Mutating a minibinder against aralkylamine N-acetyltransferase

The target is Drosophila aralkylamine N-acetyltransferase: MSSAIISIRVMRLEDYEEVEAFLAEHFFKEEPLMLTPQEDQAATEVIPAESELHLSLIRQGVSLVAIDEANANRIVGVILAGAQRPEDVEQHYAEARQLEPTCLLHHIHRFLAGIEKSANYFEHYGVDSALYLYILGVDSSVRRQGLGSRLVSALIDLGRTKGFSAMVSTCTNQNSTRLMSALKMECIHSQIYADYKDDQGRVVLRPPAPHTEGSVMGIRL

The starting minibinder is: MEFSEESRELFEWLQNIARRAYREMQRKDDDEDSEESRRRRRVARRVYIWAIHQLFQLAASILT

Computed backbone of the complex, before any changes:
């Protein structure tokens, strides 16, 4: 039985491979709904193929790792975050509109881009740049120690140091919205999935009950 | 692990989306270099990353 000595620091480019391994391992090994390693191993290997986004976030210097110093400096927590500007939201929205939605994935993409544009969190907070929290992950072996709250608090402090006046995240289910509310973020905008329609007026986004809406959550820094 | 029936259903829904997005990212088109093919893959990639993020957040919300 070891005592965890957990420190939080800014994520660096050399952390990338361990961070990707952390995300992949805890996505597939900790959830009983995954039950066994995926027979389709290709799904787990796609995460490395997304290296450009994660590397660009790391380069901005606003992502965090939590380190278990008593256990070989193992990563036990991650935040991936980065700056969002109004033109990024507009570009995301324009891309979603350029692709004819022929499947569920296209509709989800349009929904996400749409709620972020409708939230207009730049006007809401009076800022021209916001800190966007993309991923928060915590190792199961150190849960119930408040590490998620510590990581978000550290991100808030880092965001203030870097000159951000607002932090936002998009939550698309009731559980993640509750998590962010417990971390003192407010709901800026929400949209009920059933109100999103295809071009024939049909409902296409049907997550299981009780997950009826997506929400953009924010906090002034 | 305390998964409610609603949380289990949400995990399954998100997993299905992630697998479909991954398959779309890997799909070989007749014209892989077209802007349409590249845009389609970018959209699939963004949906995949979103689904993975939601699965991690859902896991964290259950265990925090």
């Amino acid at each position: 039985m070891s005592s965890a000595i957990i420190s939080i620091r800014v994520m660096r480019l050399e952390d990338y491979e361990e961070v990707e391994a952390f995300l992949a391992e805890h996505f597939f090994k900790e959830e009983p709904l995954m039950l066994t390693p995926q027979e389709d191993q290709a799904a787990t290997e796609v995460i490395p193929a997304e290296s450009e986004l994660h590397l660009s976030l790391i380069r901005q210097g606003v992502s965090l790792v939590a380190i278990d110093e008593a256990n070989a400096n193992r990563i036990v927590g991650v935040i991936l975050a980065g700056a969002q500007r109004p033109e990024d939201v507009e570009q995301h929205y324009a891309e979603a509109r350029q692709l004819e939605p022929t499947c569920l994935l296209h509709h989800i993409h349009r929904f996400l881009a749409g709620i972020e544009k409708s939230a207009n969190y730049f006007e809401h907070y009076g800022v021209d740049s916001a800190l966007y929290l993309y991923i928060l992950g915590v190792d199961s072996s150190v849960r119930r120690q408040g590490l998620g709250s510590r990581l978000v608090s550290a991100l808030i402090d880092l965001g203030r140091t870097k000159g951000f006046s607002a932090m936002v995240s998009t939550c698309t289910n009731q559980n993640s919205t509750r998590l962010m509310s417990a971390l003192k973020m407010e709901c800026i905008h929400s949209q009920i999935y059933a109100d999103y329609k295809d071009d024939q007026g049909r409902v296409v986004l049907r997550p299981p009950a009780p997950h009826t809406e997506g929400s953009v959550m924010g906090i002034r820094l | 692990m305390e998964f409610s029936e609603e949380s289990r259903e949400l995990f399954e829904w998100l997993q299905n989306i992630a697998r479909r997005a991954y398959r779309e990212m890997q799909r070989k088109d007749d014209d892989e270099d077209s802007e349409e093919s590249r845009r389609r893959r970018r959209v699939a990639r963004r949906v995949y990353i979103w689904a993975i993020h939601q699965l991690f957040q859902l896991a964290a919300s259950i265990l925090t």

All structures and binding effects here are computed rather than measured, so however plausible they look, they remain predictions.

If we introduce V43I into the binder, should we expect it to improve?

Prediction: No, expect no meaningful change. V43, in the binder's second helix, rests against target L99 and H109. Isoleucine, one carbon larger, keeps H109 and trades L99 for H106, apparently an even exchange. The starting design remains the incumbent, the best design so far and the base for each new variant.

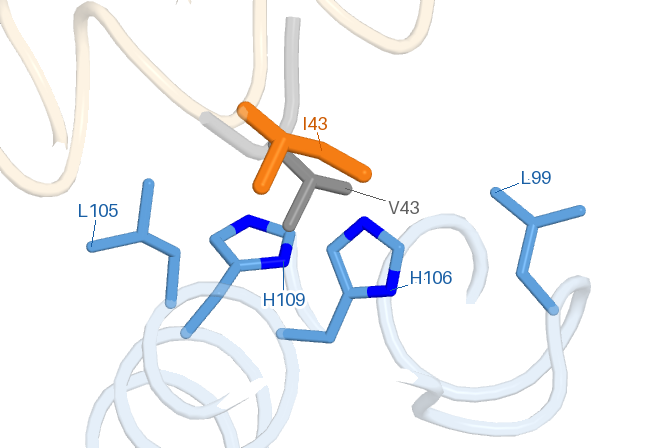
V43I beside target L99, L105, H106 and H109, with the old side chain gray, the new one orange and target residues blue. Each close-up shows one of several predicted models, with close polar atoms joined by dashes; only those that persist from model to model count as bonds in the text.

How do R42Q and L55I together change binding to the target?

Prediction: They leave it about as it is. In the second helix, binder R42's salt bridge to target E95 becomes a hydrogen bond from glutamine, while position 55 touches target F27 as either leucine or isoleucine. Both positions keep their partners, which may be why little changes. Neither mutation is kept.

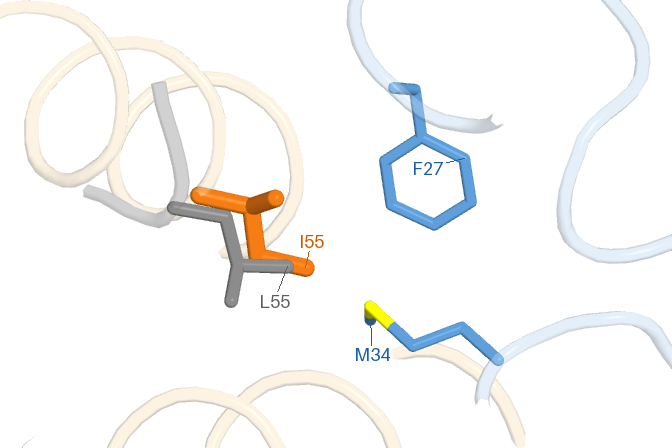
L55I with target F27 and M34.

Does H53E reduce binding to the target?

Prediction: No, it greatly increases predicted binding. Binder H53, in the second helix, lies against target Y134 and I135 and hydrogen-bonds to the Y134 backbone. Glutamate keeps both neighbors but loses that bond, so its own contacts don't explain the gain. Nearby, binder Q57 gains a hydrogen bond to target S176 and binder A60 meets target V138, suggesting that the helix settles in better. This variant becomes the incumbent.

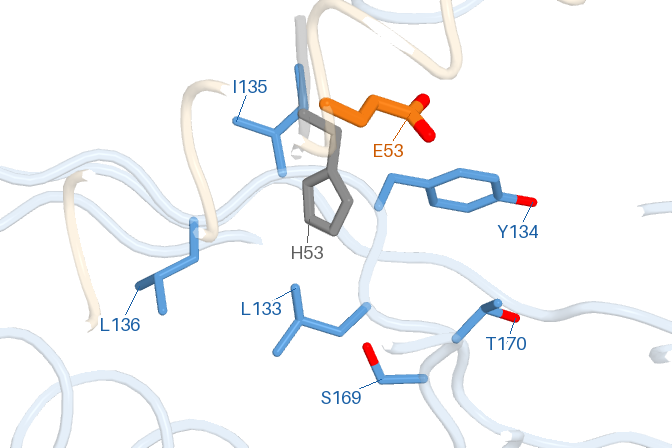
H53E among target Y134, I135, S169 and T170.

Is binding lost with R45H and W50F?

Prediction: Yes, modelled binding declines. Binder R45 gives up a salt bridge with target E50, and histidine bonds to the backbone of target A49 instead. Further along the second helix, phenylalanine at 50 keeps tryptophan's contacts with target L112 and T172 but swaps I108 for T170. The lost charge pair is a plausible cost, though this variant cannot separate the two mutations. The incumbent stays.

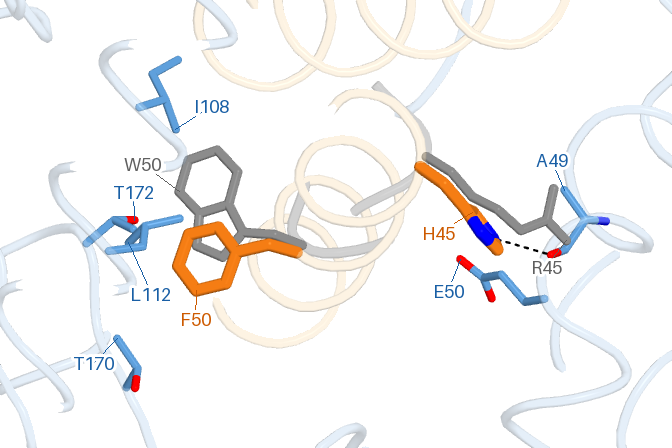
R45H and W50F with target A49, E50, I108, L112, T170 and T172.

What do E6R and F56V do to binding?

Prediction: They impair it severely in the model. In the binder's first helix, arginine at 6 retains the contact with target P210 and adds A209. In the second, F56 spans target L23, H26, F27 and I135, whereas valine reaches only L23 and H26. Binder Q54 and Q57 also lose hydrogen bonds to target T172 and S176. Removing a large ring from a mostly hydrophobic patch is the likelier cause, but E6R may contribute. Both are dropped.

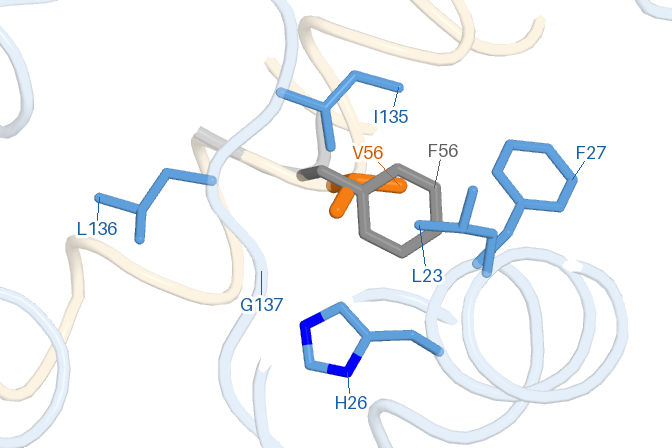
F56V with target L23, H26, F27 and I135.

What's the effect of E53M on binding?

Prediction: Negative, and strongly so. Binder E53 sits against the target strand carrying Y134 and I135. With methionine, the binder cannot be placed reliably, so there are no new contacts to interpret. Methionine is also long and flexible but uncharged, which hints that reach alone is not enough here. E53 stays.

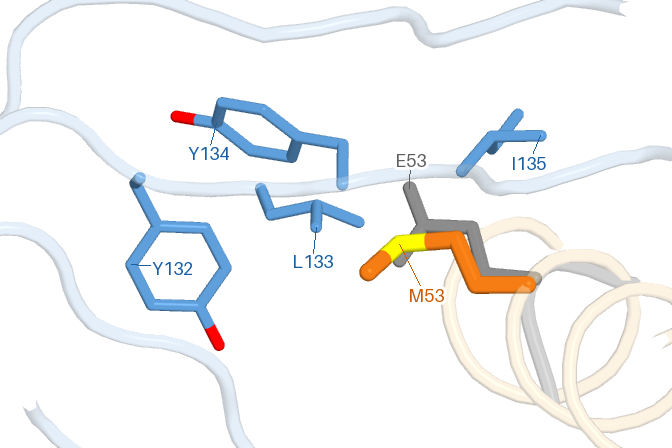
E53M near target Y132, L133, Y134 and I135.

If we introduce Q15E, should we expect the binder to improve?

Prediction: No, expect a large decline. Q15, in the binder's first helix, hydrogen-bonds to target E31 and touches M34. Glutamate loses E31 and bonds to the backbone of target M34 and L35 instead. Because the side chain is nearly the same shape, repulsion between its new negative charge and E31 is a reasonable explanation. The incumbent keeps Q15.

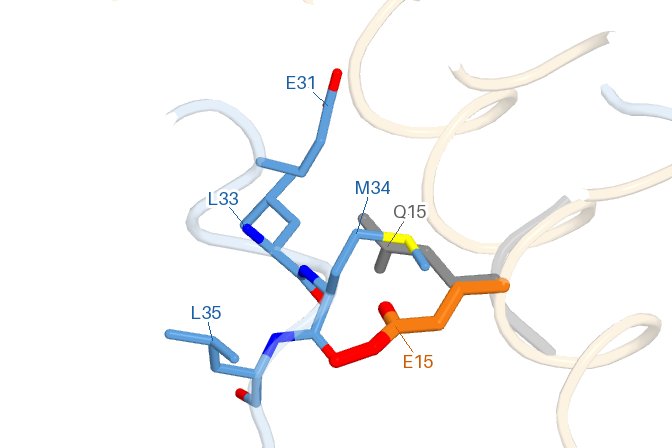
Q15E with target E31, L33, M34 and L35.

How do E53S and S61M change binding to the target?

Prediction: They sharply erode computed binding. In the incumbent, E53 contacts target Y134 and I135, and S61, near the end of the second helix, contacts target N175 and L179. The variant has no trustworthy bound arrangement to compare. Losing glutamate would fit the E53M result, but a bulky methionine at 61 could also be responsible. Neither is carried forward.

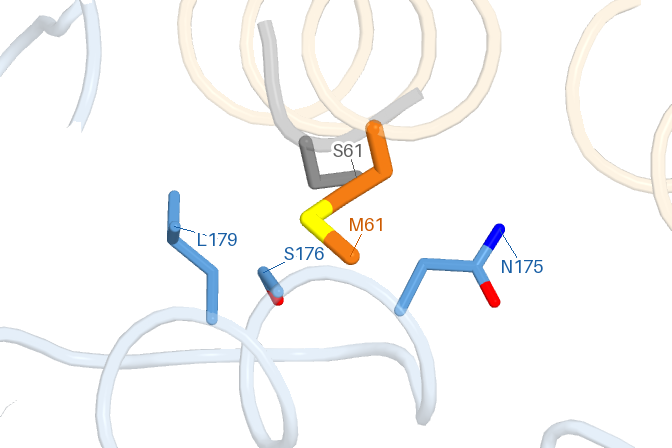
S61M with target N175, S176 and L179.

Do W50F and T64N reduce binding to the target?

Prediction: No, they are expected to increase it. Binder F50 again exchanges target I108 for T170 while keeping L112 and T172. At the binder's C-terminus, T64 touches target G146 and G148 and bonds to the G148 backbone. Asparagine keeps that bond and adds others to the backbone and side chain of target S149, while its own backbone bonds to that of G146.

A better-anchored tail may explain the gain, although neither mutation is tested alone. W50F is evidently tolerable in this pairing, which casts suspicion on R45H for the earlier decline. This variant becomes the incumbent, with both mutations joining H53E.

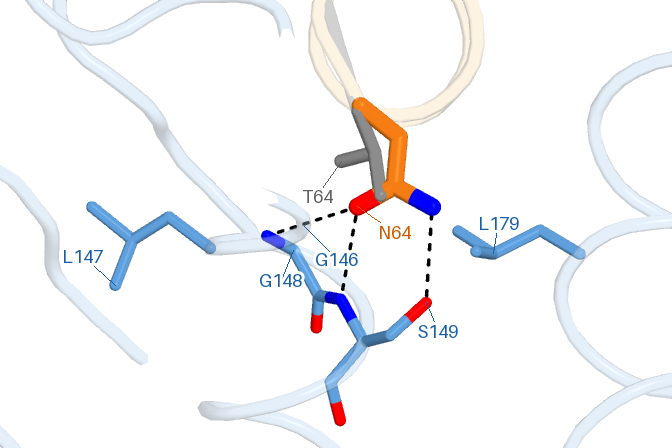
T64N with target G146, L147, G148 and S149.

Is binding lost with I52M?

Prediction: No, it's preserved in the model. Position 52, in the binder's second helix, leans on target F27 as either isoleucine or methionine. That ring seems content with either hydrophobic partner. The incumbent is unchanged.

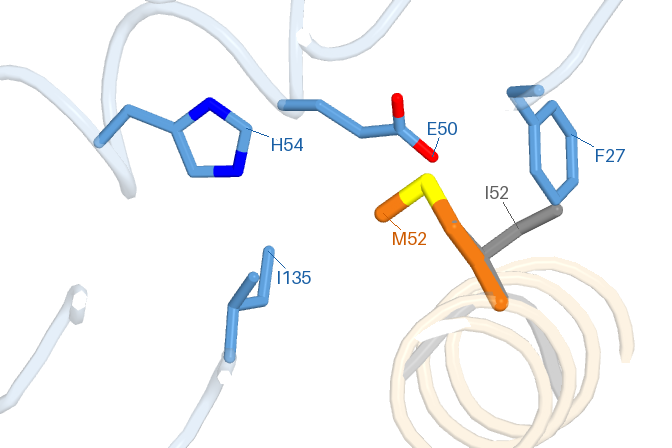
I52M with target F27, E50, H54 and I135.

What do R39L and V43I do to binding?

Prediction: They leave it essentially unchanged. Early in the binder's second helix, R39 touches target L99, while leucine meets target E95 and Q98 instead. Isoleucine at 43 holds on to target L99 and H109 but loses H106. The contacts seem to shuffle without net benefit, and neither mutation is adopted.

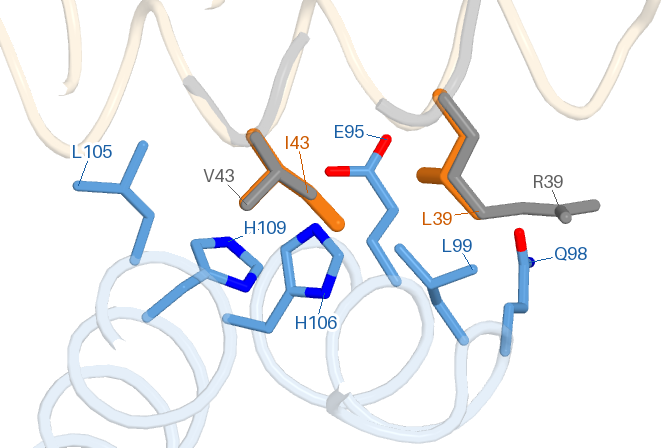
R39L and V43I with target E95, Q98, L99, H106 and H109.

What's the effect of V43I alone on the current incumbent?

Prediction: Neutral. Binder V43 now contacts target L99, H106 and H109, and isoleucine retains H106 and H109. As in the starting design, the extra carbon appears to fit without adding anything useful. Valine stays.

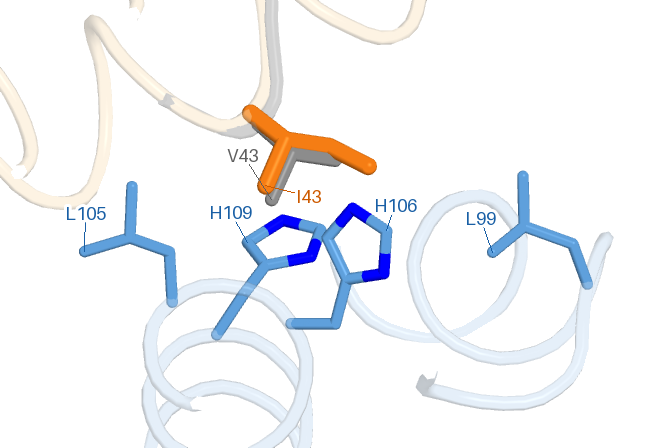
V43I with target L99, L105, H106 and H109.

If we introduce S61A, should we expect the binder to improve?

Prediction: No, expect no meaningful change. Alanine touches target N175 and L179 just as binder S61 does, so the serine hydroxyl looks dispensable. That doesn't tell us whether a large side chain would fit. The incumbent keeps S61.

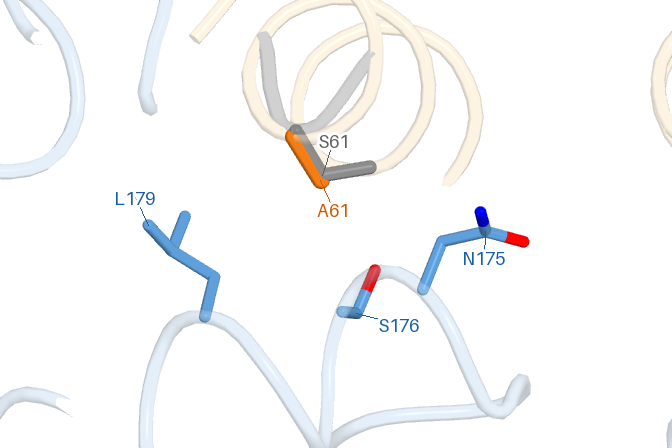
S61A with target N175, S176 and L179.

How does L58E change binding to the target?

Prediction: It erodes modelled binding. L58, in the binder's second helix, lies against target N175. Glutamate keeps that contact, reaches target N173 and hydrogen-bonds to N175 and S176, so the contacts alone don't explain the decline. Stripping water from a charged group may cost more than the new bonds repay. Leucine stays.

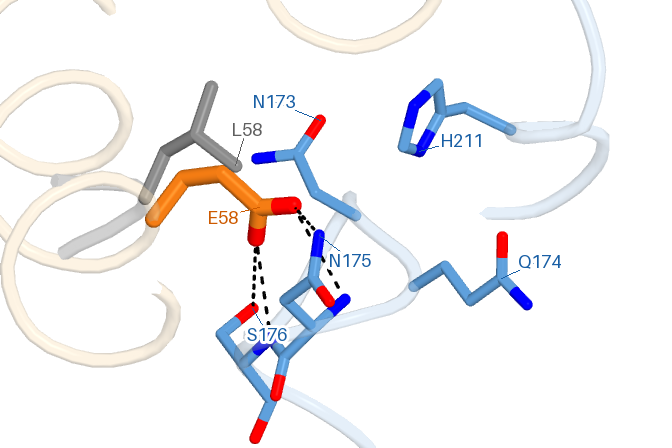
L58E with target N173, Q174, N175, S176 and H211.

Does E2D reduce binding to the target?

Prediction: No, computed binding holds. Position 2, in the binder's N-terminal loop, makes no lasting contact with the target as either residue, so shortening it probably matters little. The mutation is not kept.

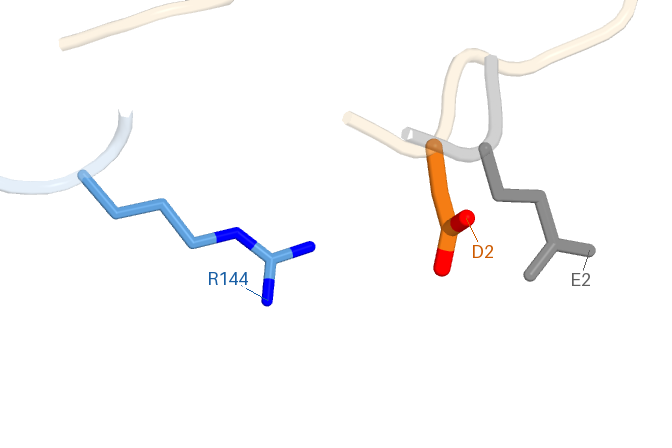
E2D with target R144.

The best design overall carries W50F, H53E and T64N. It is predicted to bind far better than the start, with a confidently modelled interface.

Its sequence is: MEFSEESRELFEWLQNIARRAYREMQRKDDDEDSEESRRRRRVARRVYIFAIEQLFQLAASILN

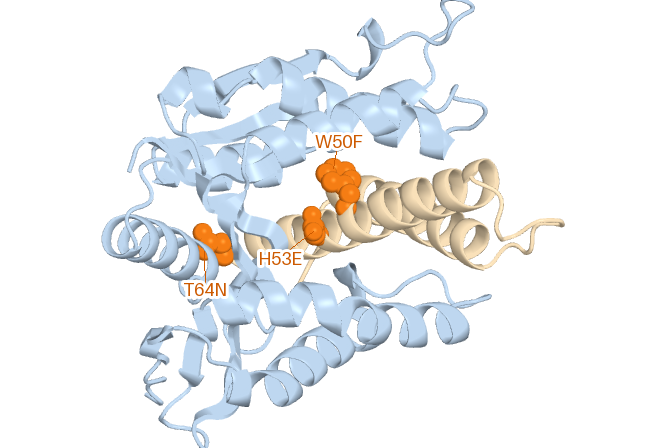
The final complex, with the target pale blue, the binder pale orange and the side chains from W50F, H53E and T64N as orange spheres.

So what does this target want from a binder? The predictions most clearly favor glutamate at binder position 53, beside target Y134, where it does far better than histidine or methionine for reasons the contacts leave open. They also favor phenylalanine at 50, against target L112, T170 and T172, paired with asparagine at 64, bonding to target G146, G148 and S149.

Around these, the predictions favor keeping a neutral amide at binder position 15 and leucine at 58. Paired mutations suggest, less firmly, a large aromatic at 56 for target L23, F27 and I135, and arginine at 45. The final model also has binder W13 against target R206, P207 and P208, binder R46 in a salt bridge with target E95, and hydrogen bonds from binder Q54 and Q57, though none of these is tested by mutation.

Binder positions 2, 39, 42, 43, 52, 55 and 61 accept the substitutions that proved neutral here, with no predicted gain. The predictions argue against giving up E53, against putting glutamate at 15 or 58 even when it brings new hydrogen bonds, and probably against shrinking F56.